# Side-chain changes in a minibinder against PanM

The target is PanM, the aspartate 1-decarboxylase autocleavage activator, from Motilimonas.

Target sequence: MRLSCFQANQIEPQLLIDLTKIYNISLVQAQDLVEDANQALFVAMFNDRHIAACKIKKSGATAQLVDFTVRDLTRRRGVGKFLLSQLEQTLAAEGIRQVELTDPNQASIAAFAAAMGYTFDQHVWTKAL

Starting binder sequence: MNEADRGLSPRERLMLEKFRRIQARRRRYLAAKRSGSASPAELARMQAAIEYYGALFVEVFGD

The predicted pose of the binder on its target:
């Protein structure tokens, strides 16, 4: 009964259901996301439910993190940290050398980004892997 | 390949069966698209069916 984080390589029945709660996303949109070579979906799973997710857009050796989301009332401080740490390790292993954490509301993520080793450059939090 | 008997309830078995049928529809769509033999209208119809059954799946088996 543990928290696990991993890249979703296919859409499973429970994942589709949970993604509609996290992102309000259709099946076709979810399938396109995991099947595109320049994109990826990372998820956090606890007790057979997906409770957090992050979309990845890859360009060369840079990965842009989009819509990093932890579900509201279950938002435990450790889930976001664990998800971000695990996706960074996976991305580094495949040759990504820089991560950009994007969020329209920079103030809302500043403490988290800084705690995770990101530095703010104009409008985006970045970290070298 | 026999995943149906992992102690699933009747509802869980139905859920998995319905999802597998949607996946089969998507495989047929991708094959038709890759072959180049399906008309744009036929591909659009296949895509719409996948969207419809996907939305229905979430409505029926979601919270």
């Amino acid at each position: 009964m543990r928290l696990s984080c991993f890249q979703a390589n296919q859409i499973e029945p429970q994942l589709l259901i949970d993604l509609t709660k996290i992102y309000n996303i259709s099946l076709v949109q979810a399938q396109d996301l995991v099947e595109d070579a320049n994109q990826a979906l990372f998820v956090a799973m606890f007790n057979d439910r997906h409770i957090a997710a992050c979309k990845i857009k890859k360009s060369g050796a840079t990965a842009q993190l989009v819509d990093f989301t932890v579900r509201d009332l279950t938002r435990r401080r450790g889930v976001g940290k664990f998800l971000l740490s695990q996706l960074e390790q996976t991305l580094a292993a495949e040759g990504i050398r820089q991560v950009e954490l994007t969020d329209p509301n920079q103030a809302s993520i500043a403490a988290f980004a800084a705690a995770m080793g990101y530095t703010f450059d104009q409008h985006v939090w970045t970290k070298a892997l | 390949m026999n995943e149906a008997d992992r102690g699933l309830s009747p509802r869980e078995r139905l859920m998995l069966e319905k999802f597998r049928r949607i996946q089969a529809r998507r495989r047929r769509y991708l094959a038709a698209k890759r072959s180049g033999s399906a008309s744009p209208a036929e591909l659009a119809r296949m895509q719409a069916a996948i969207e419809y059954y996907g939305a229905l799946f979430v409505e029926v088996f979601g919270d």

Every structure and every effect on binding described here is a computed prediction rather than a measurement.

Design 1. Met15→Arg changes a residue on the binder's first helix that only grazes target Ile17. The thing to know about this change is that it is predicted to strengthen the interaction, so it becomes the baseline, the best design so far. Arg15 hydrogen-bonds to target Gln14, while binder Arg26 loses its hydrogen bond to target Gln31. A long side chain with a charged tip probably suits this partly polar spot.

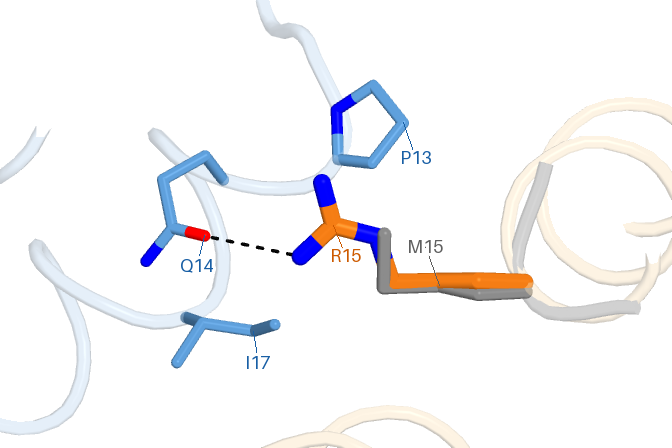
Met15→Arg beside target Pro13, Gln14 and Ile17, with the old side chain gray, the new one orange and target residues blue. In every panel, a dashed line is a polar contact in that particular model; the discussion ignores those that don't recur across predictions.

Design 2. Leu16→Ile alters a first-helix residue in marginal contact with target Pro13. The predicted verdict is weakened binding relative to the baseline, and leucine stays. Isoleucine finds no lasting partner, and binder Phe57 loses target Leu16, despite contacts gained elsewhere with target Val28 and Gln31. Branching next to the backbone may fit this helix less well.

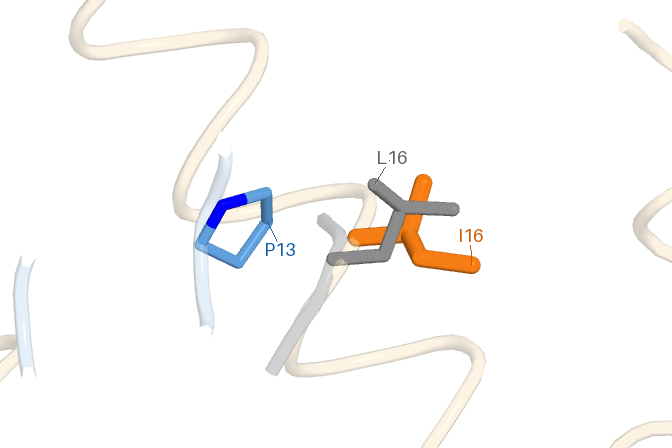
The binder's Leu16→Ile change near target Pro13.

Design 3. Arg15→Gln replaces the side chain that hydrogen-bonds to target Gln14. This variant is expected to bind far less tightly than the baseline and is set aside. Glutamine rests against target Pro13 without making that bond, and binder Phe57 parts from target Leu16. Polarity alone seems a poor substitute for arginine's reach and charge.

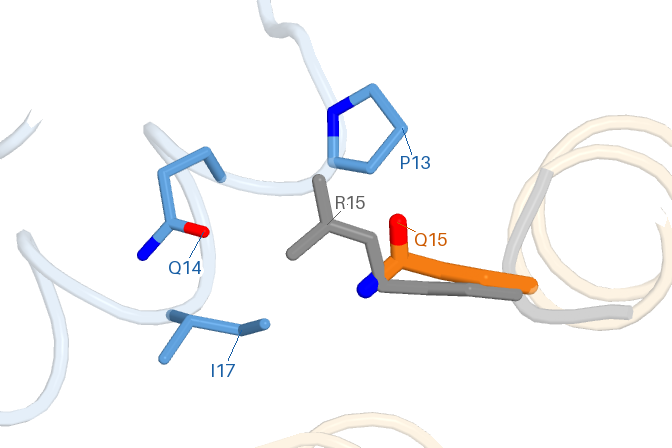
Arg15→Gln with target Pro13, Gln14 and Ile17.

Design 4. Ile50→Val shortens a second-helix residue that brushes target Leu27 and Val28. When it comes to this change, modelled binding gets better, and Val50 joins the baseline. Valine keeps only a faint contact with target Val28, so the contacts do not explain the gain.

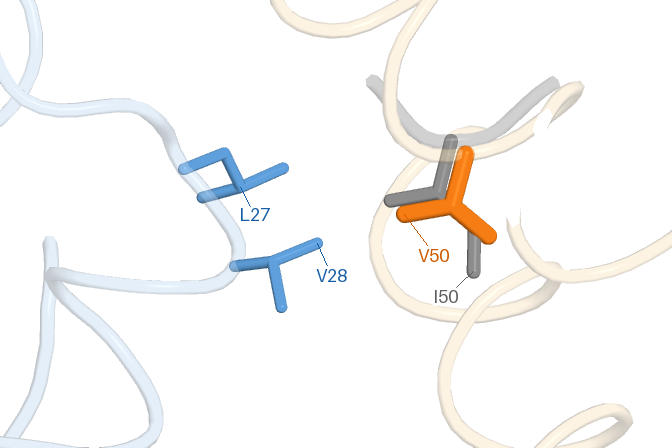
Ile50→Val beside target Leu27 and Val28.

Design 5. Arg15→Leu removes an arginine that now lies against target Pro13 as well as bonding to Gln14. Due to this change, the predicted interaction is badly undermined, and arginine is retained. Leucine preserves only the Pro13 contact, suggesting that nonpolar packing is not enough here.

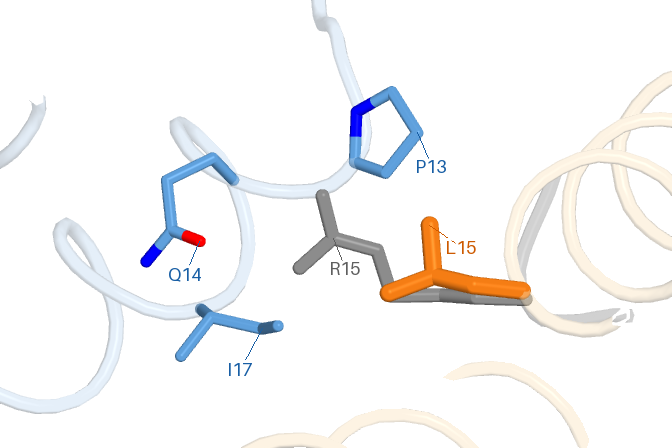
Arg15→Leu near target Pro13, Gln14 and Ile17.

Design 6. Phe57→Trp enlarges a second-helix ring seated on target Pro13, Leu16 and Ile17. The change leaves the computed interaction about as strong as before, and the baseline keeps phenylalanine. Tryptophan covers the same three residues. Elsewhere, binder Arg15 trades target Pro13 for Ile17, and binder Gln23 hydrogen-bonds to the backbone of target Ile11. This hydrophobic patch apparently accepts either ring.

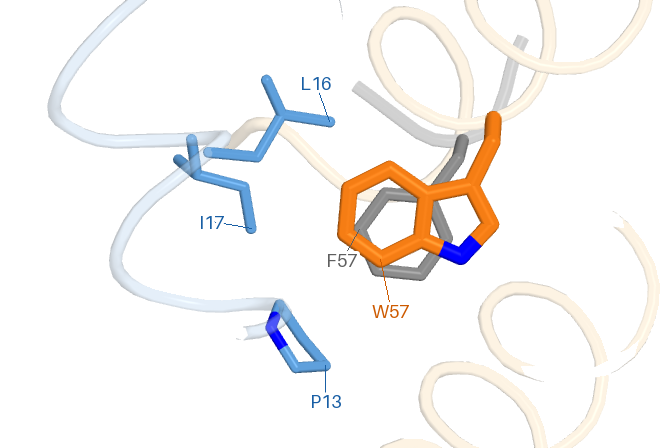
Phe57→Trp with target Pro13, Leu16 and Ile17.

Design 7. Glu17→Arg reverses the charge of a first-helix residue that has no persistent contact with the target. The call on predicted binding is essentially unchanged, and the baseline stands. Arginine finds no partner either, which is probably why the charge matters so little.

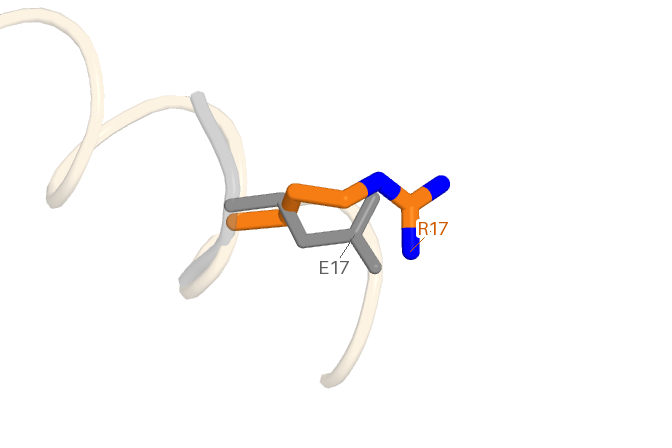
Glu17→Arg, with no target residue close enough to be drawn.

Design 8. Arg15→Tyr puts an aromatic ring where arginine meets target Pro13 and bonds to Gln14. This variant is predicted to bind much less tightly than the baseline and is dropped. Yet tyrosine keeps the Pro13 contact and hydrogen-bonds to both the side chain and backbone of Gln14, although binder Phe57 loses target Leu16. Bonding to Gln14 thus appears insufficient, and arginine's charge or flexibility may also count.

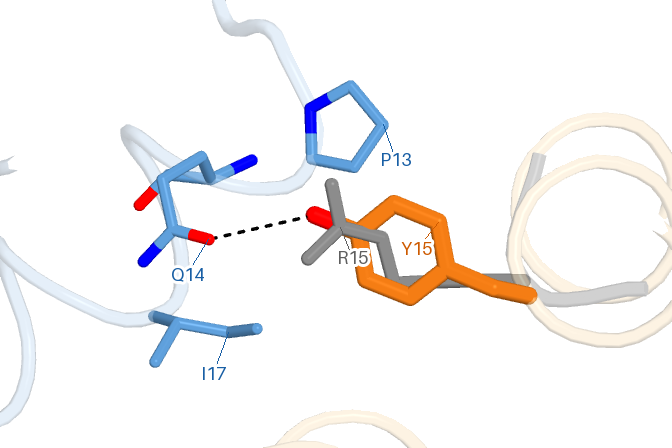
Arg15→Tyr beside target Pro13, Gln14 and Ile17.

Design 9. Gln47→Leu replaces a polar second-helix residue that holds no regular contact with the target. With this change, computed binding gets better, and Leu47 is carried forward. Leucine settles against target Val28, probably extending the nonpolar cover over that hydrophobic side chain.

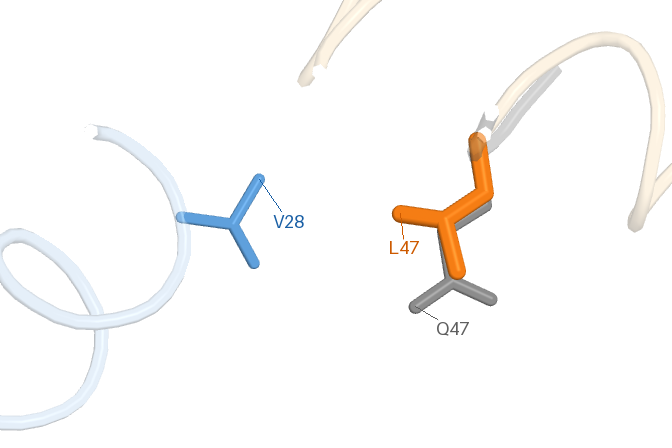
Gln47→Leu next to target Val28.

Design 10. Phe61→Trp enlarges a second-helix ring that just reaches target Ile17. The predicted strength of the interaction is largely undisturbed, and phenylalanine stays. Tryptophan touches Ile17 just as lightly, so its extra surface seems to go unused. Packing lapses between binder Arg15 and target Gln14, and between binder Phe57 and target Leu16, at no evident cost.

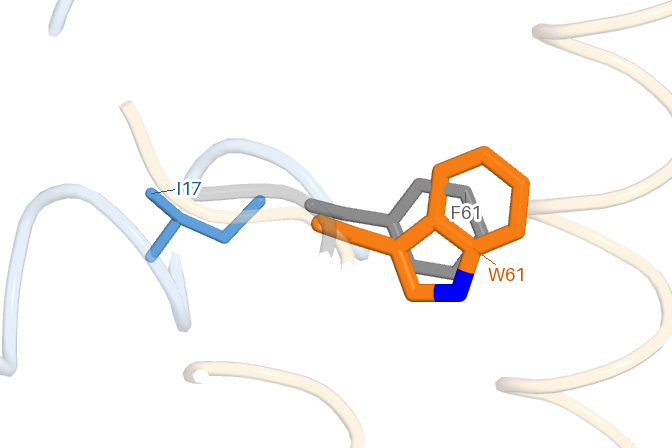
Phe61→Trp near target Ile17.

Design 11. Arg15→Met restores the starting residue where arginine now lies along target Pro13, Gln14 and Ile17 and hydrogen-bonds to Gln14. The point to note is that this weakens the modelled interaction, so Arg15 remains. Methionine touches only Pro13, and binder Phe57 loses target Leu16. The penalty is milder than with glutamine, leucine or tyrosine on earlier baselines, perhaps because methionine shares arginine's flexible, unbranched stem.

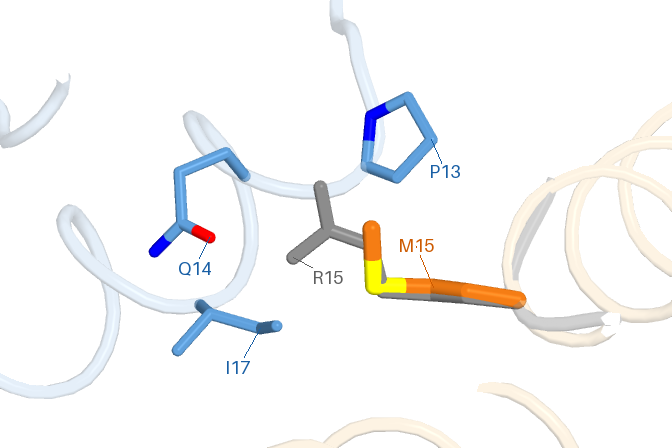
Arg15→Met with target Pro13, Gln14 and Ile17.

Design 12. Arg26→Lys changes a first-helix residue that leans on target Gln31 and forms salt bridges with Asp32 and Glu35. The prediction is greatly weakened binding relative to the baseline, which keeps arginine. Lysine holds Gln31 and Glu35 but misses Asp32, and binder Leu16 loses target Pro13. Arginine's broad guanidinium group can probably span two carboxylates where lysine's single amine serves one.

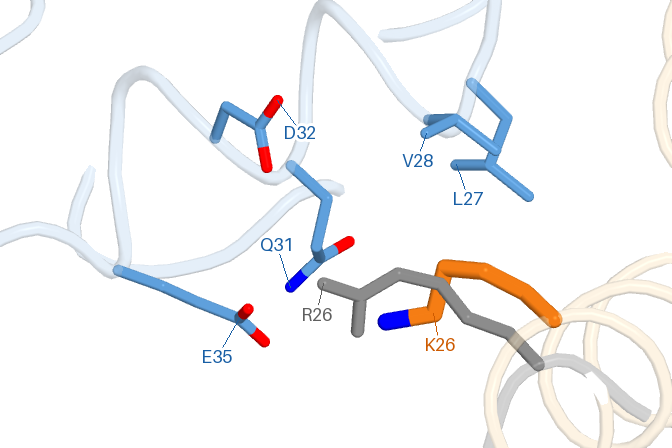
Arg26→Lys with target residues including Gln31, Asp32 and Glu35.

Design 13. Ile22→Gln puts a polar side chain at a first-helix position resting on target Leu27. This variant is computed to bind far less tightly than the baseline and is not kept. Glutamine still meets Leu27, but binder Phe19 no longer does, and binder Arg15 and Leu16 lose packing against target Gln14 and Pro13, respectively. The amide likely unsettles a hydrophobic cluster.

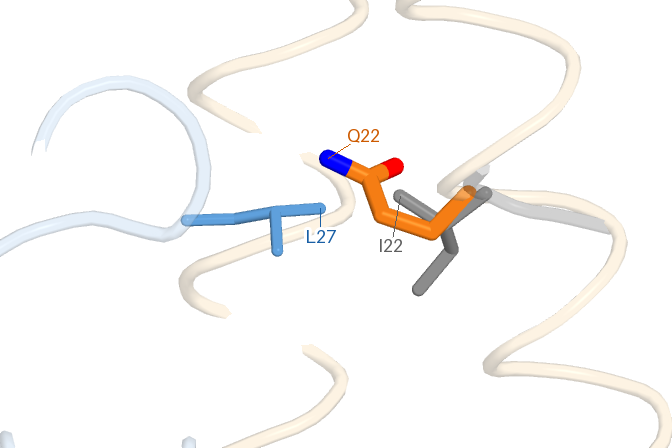
Ile22→Gln beside target Leu27.

Design 14. Arg26→Glu reverses the charge of the residue that touches target Gln31 and pairs with Asp32 and Glu35. Here, predicted binding gets much worse, and the baseline holds. Glutamate keeps the Gln31 contact but loses both salt bridges, and the two acids presumably repel it. Binder Val50 and Val58 also lose target Val28 and Leu16, respectively, and a new salt bridge from binder Asp63 to target Arg49 does not compensate.

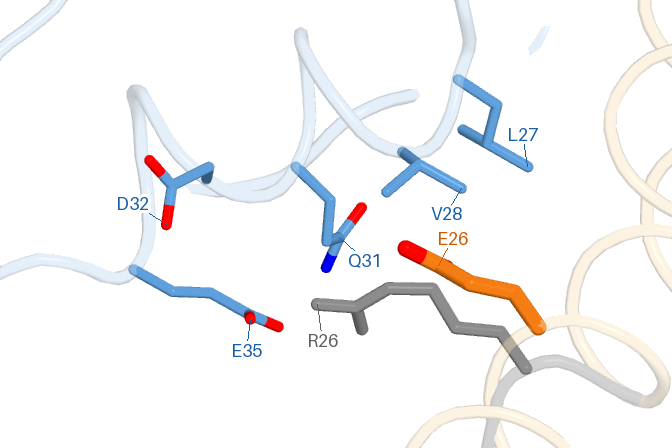
Arg26→Glu with target residues including Gln31, Asp32 and Glu35.

Design 15. Glu51→Trp replaces a second-helix residue that hydrogen-bonds to target Ser26 and sits against Val28. Owing to this change, the modelled interaction is undermined, and glutamate is retained. Tryptophan spreads over target Ser26, Val28 and Gln29 but lacks the hydrogen bond, which may be worth more than the added surface.

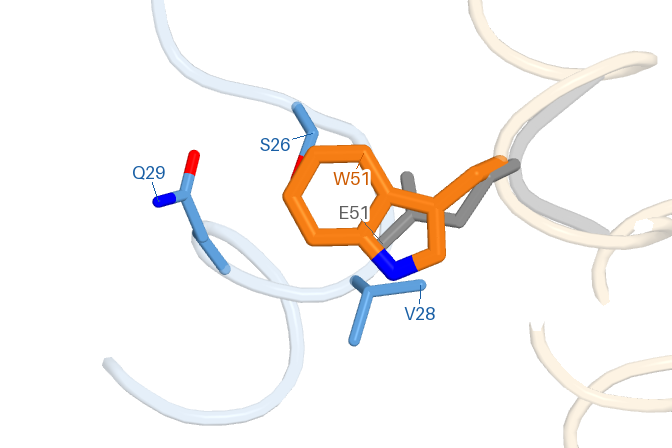
Glu51→Trp near target Ser26, Val28 and Gln29.

Design 16. Ile22→Arg brings a positive charge to the position that meets target Leu27. The change is predicted to weaken the interaction severely, and isoleucine stays. The variant cannot be placed reliably on the target, so its contacts are unknown. A long, charged group is plausibly too costly to bury against leucine.

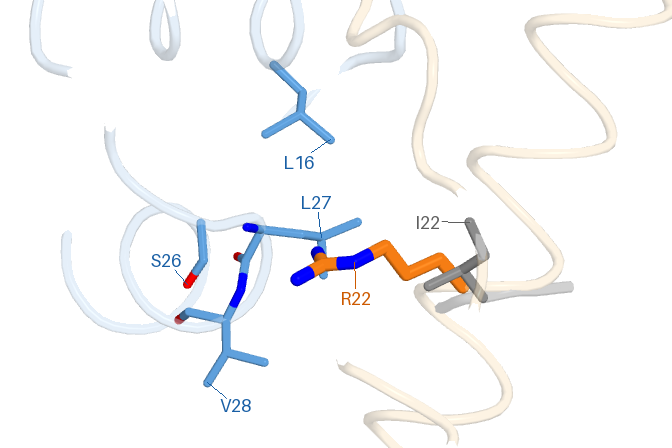
Ile22→Arg laid onto the earlier design's pose, with target Leu16, Ser26, Leu27 and Val28.

Design 17. Phe61→Leu removes the ring that skims target Ile17. The computed verdict is weaker binding than the baseline, and the change is discarded. Leucine also skims Ile17, while binder Arg15 loses packing against target Pro13 and Gln14, and binder Asp63 gains a salt bridge to target Arg49. An aromatic ring here may help support neighbouring binder residues.

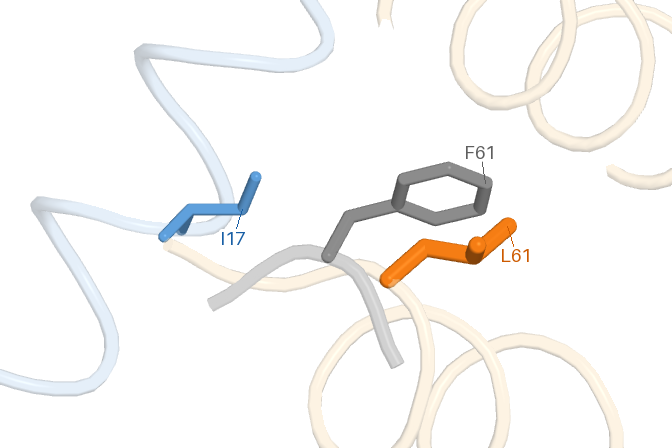
Phe61→Leu beside target Ile17.

Design 18. Ile22→Glu puts a negative charge where isoleucine lies against target Leu27. This variant is expected to bind far less tightly than the baseline and is left behind. No dependable bound arrangement emerges from which to read contacts. With an amide, a base and an acid all faring poorly, the position appears to need a hydrophobic side chain.

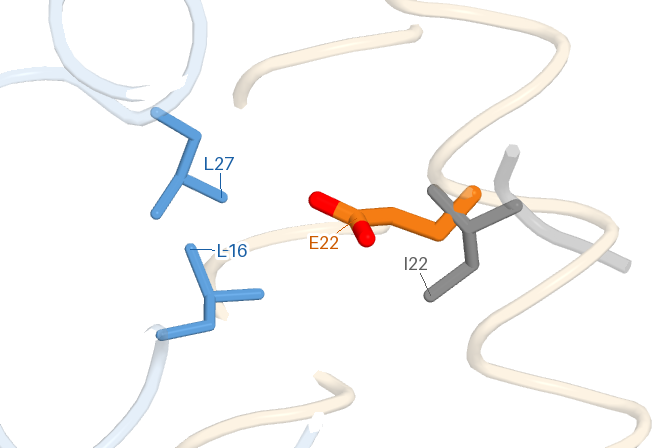
Ile22→Glu with target Leu16 and Leu27.

Design 19. Phe61→Ile exchanges the ring at the edge of target Ile17 for a branched aliphatic side chain. As for this change, predicted binding gets much worse, and phenylalanine remains. Isoleucine makes fuller contact with Ile17, while binder Arg15 and Phe57 lose packing against target Gln14 and Leu16, respectively. Tryptophan loses the same contacts without penalty, so they do not explain the result. Loss of the ring, compounded by branching near the backbone, may be responsible.

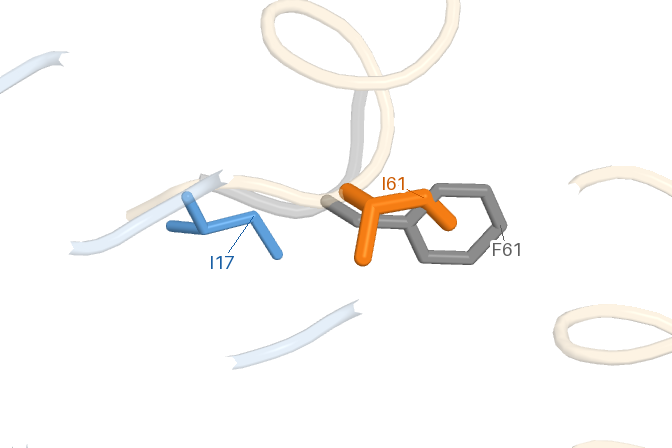
Phe61→Ile next to target Ile17.

The best design overall is design 9, which carries Met15→Arg + Ile50→Val + Gln47→Leu. It is predicted to bind far better than the starting design, and its interface is modelled with confidence.

Final binder sequence: MNEADRGLSPRERLRLEKFRRIQARRRRYLAAKRSGSASPAELARMLAAVEYYGALFVEVFGD

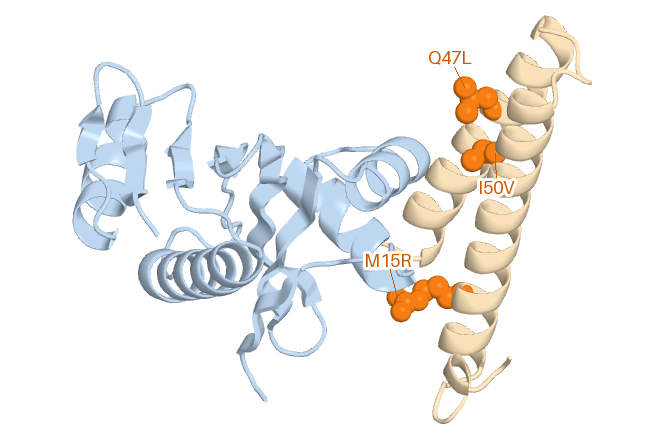
The whole final complex, with the target pale blue, the binder pale orange and the side chains that differ from the start as orange spheres.

The predictions favor a binder that covers the target's hydrophobic residues and flanks them with two arginines. On the binder's first helix, Arg15 lies along target Pro13, Gln14 and Ile17 and hydrogen-bonds to Gln14, while Arg26 bridges target Asp32 and Glu35. Between them, nonpolar Ile22 covers target Leu27. On the second helix, the favored residues are leucine at 47 and valine at 50 against target Val28, glutamate at 51 for target Ser26, and aromatic rings at 57 and 61 near target Ile17, where tryptophan adds nothing over phenylalanine.

Other binder contacts are present but untested by any change. Phe19 spans target Ile11, Glu12, Pro13, Leu16 and Leu27, Val58 meets target Leu16 and Thr20, and Asp63 pairs with target Lys21.

The predictions argue against replacing either arginine, even with a residue that keeps the hydrogen bond at 15 or the positive charge at 26. They also disfavor polar or charged side chains at binder position 22, tryptophan at 51, isoleucine at 16, and an aliphatic side chain in place of the ring at 61.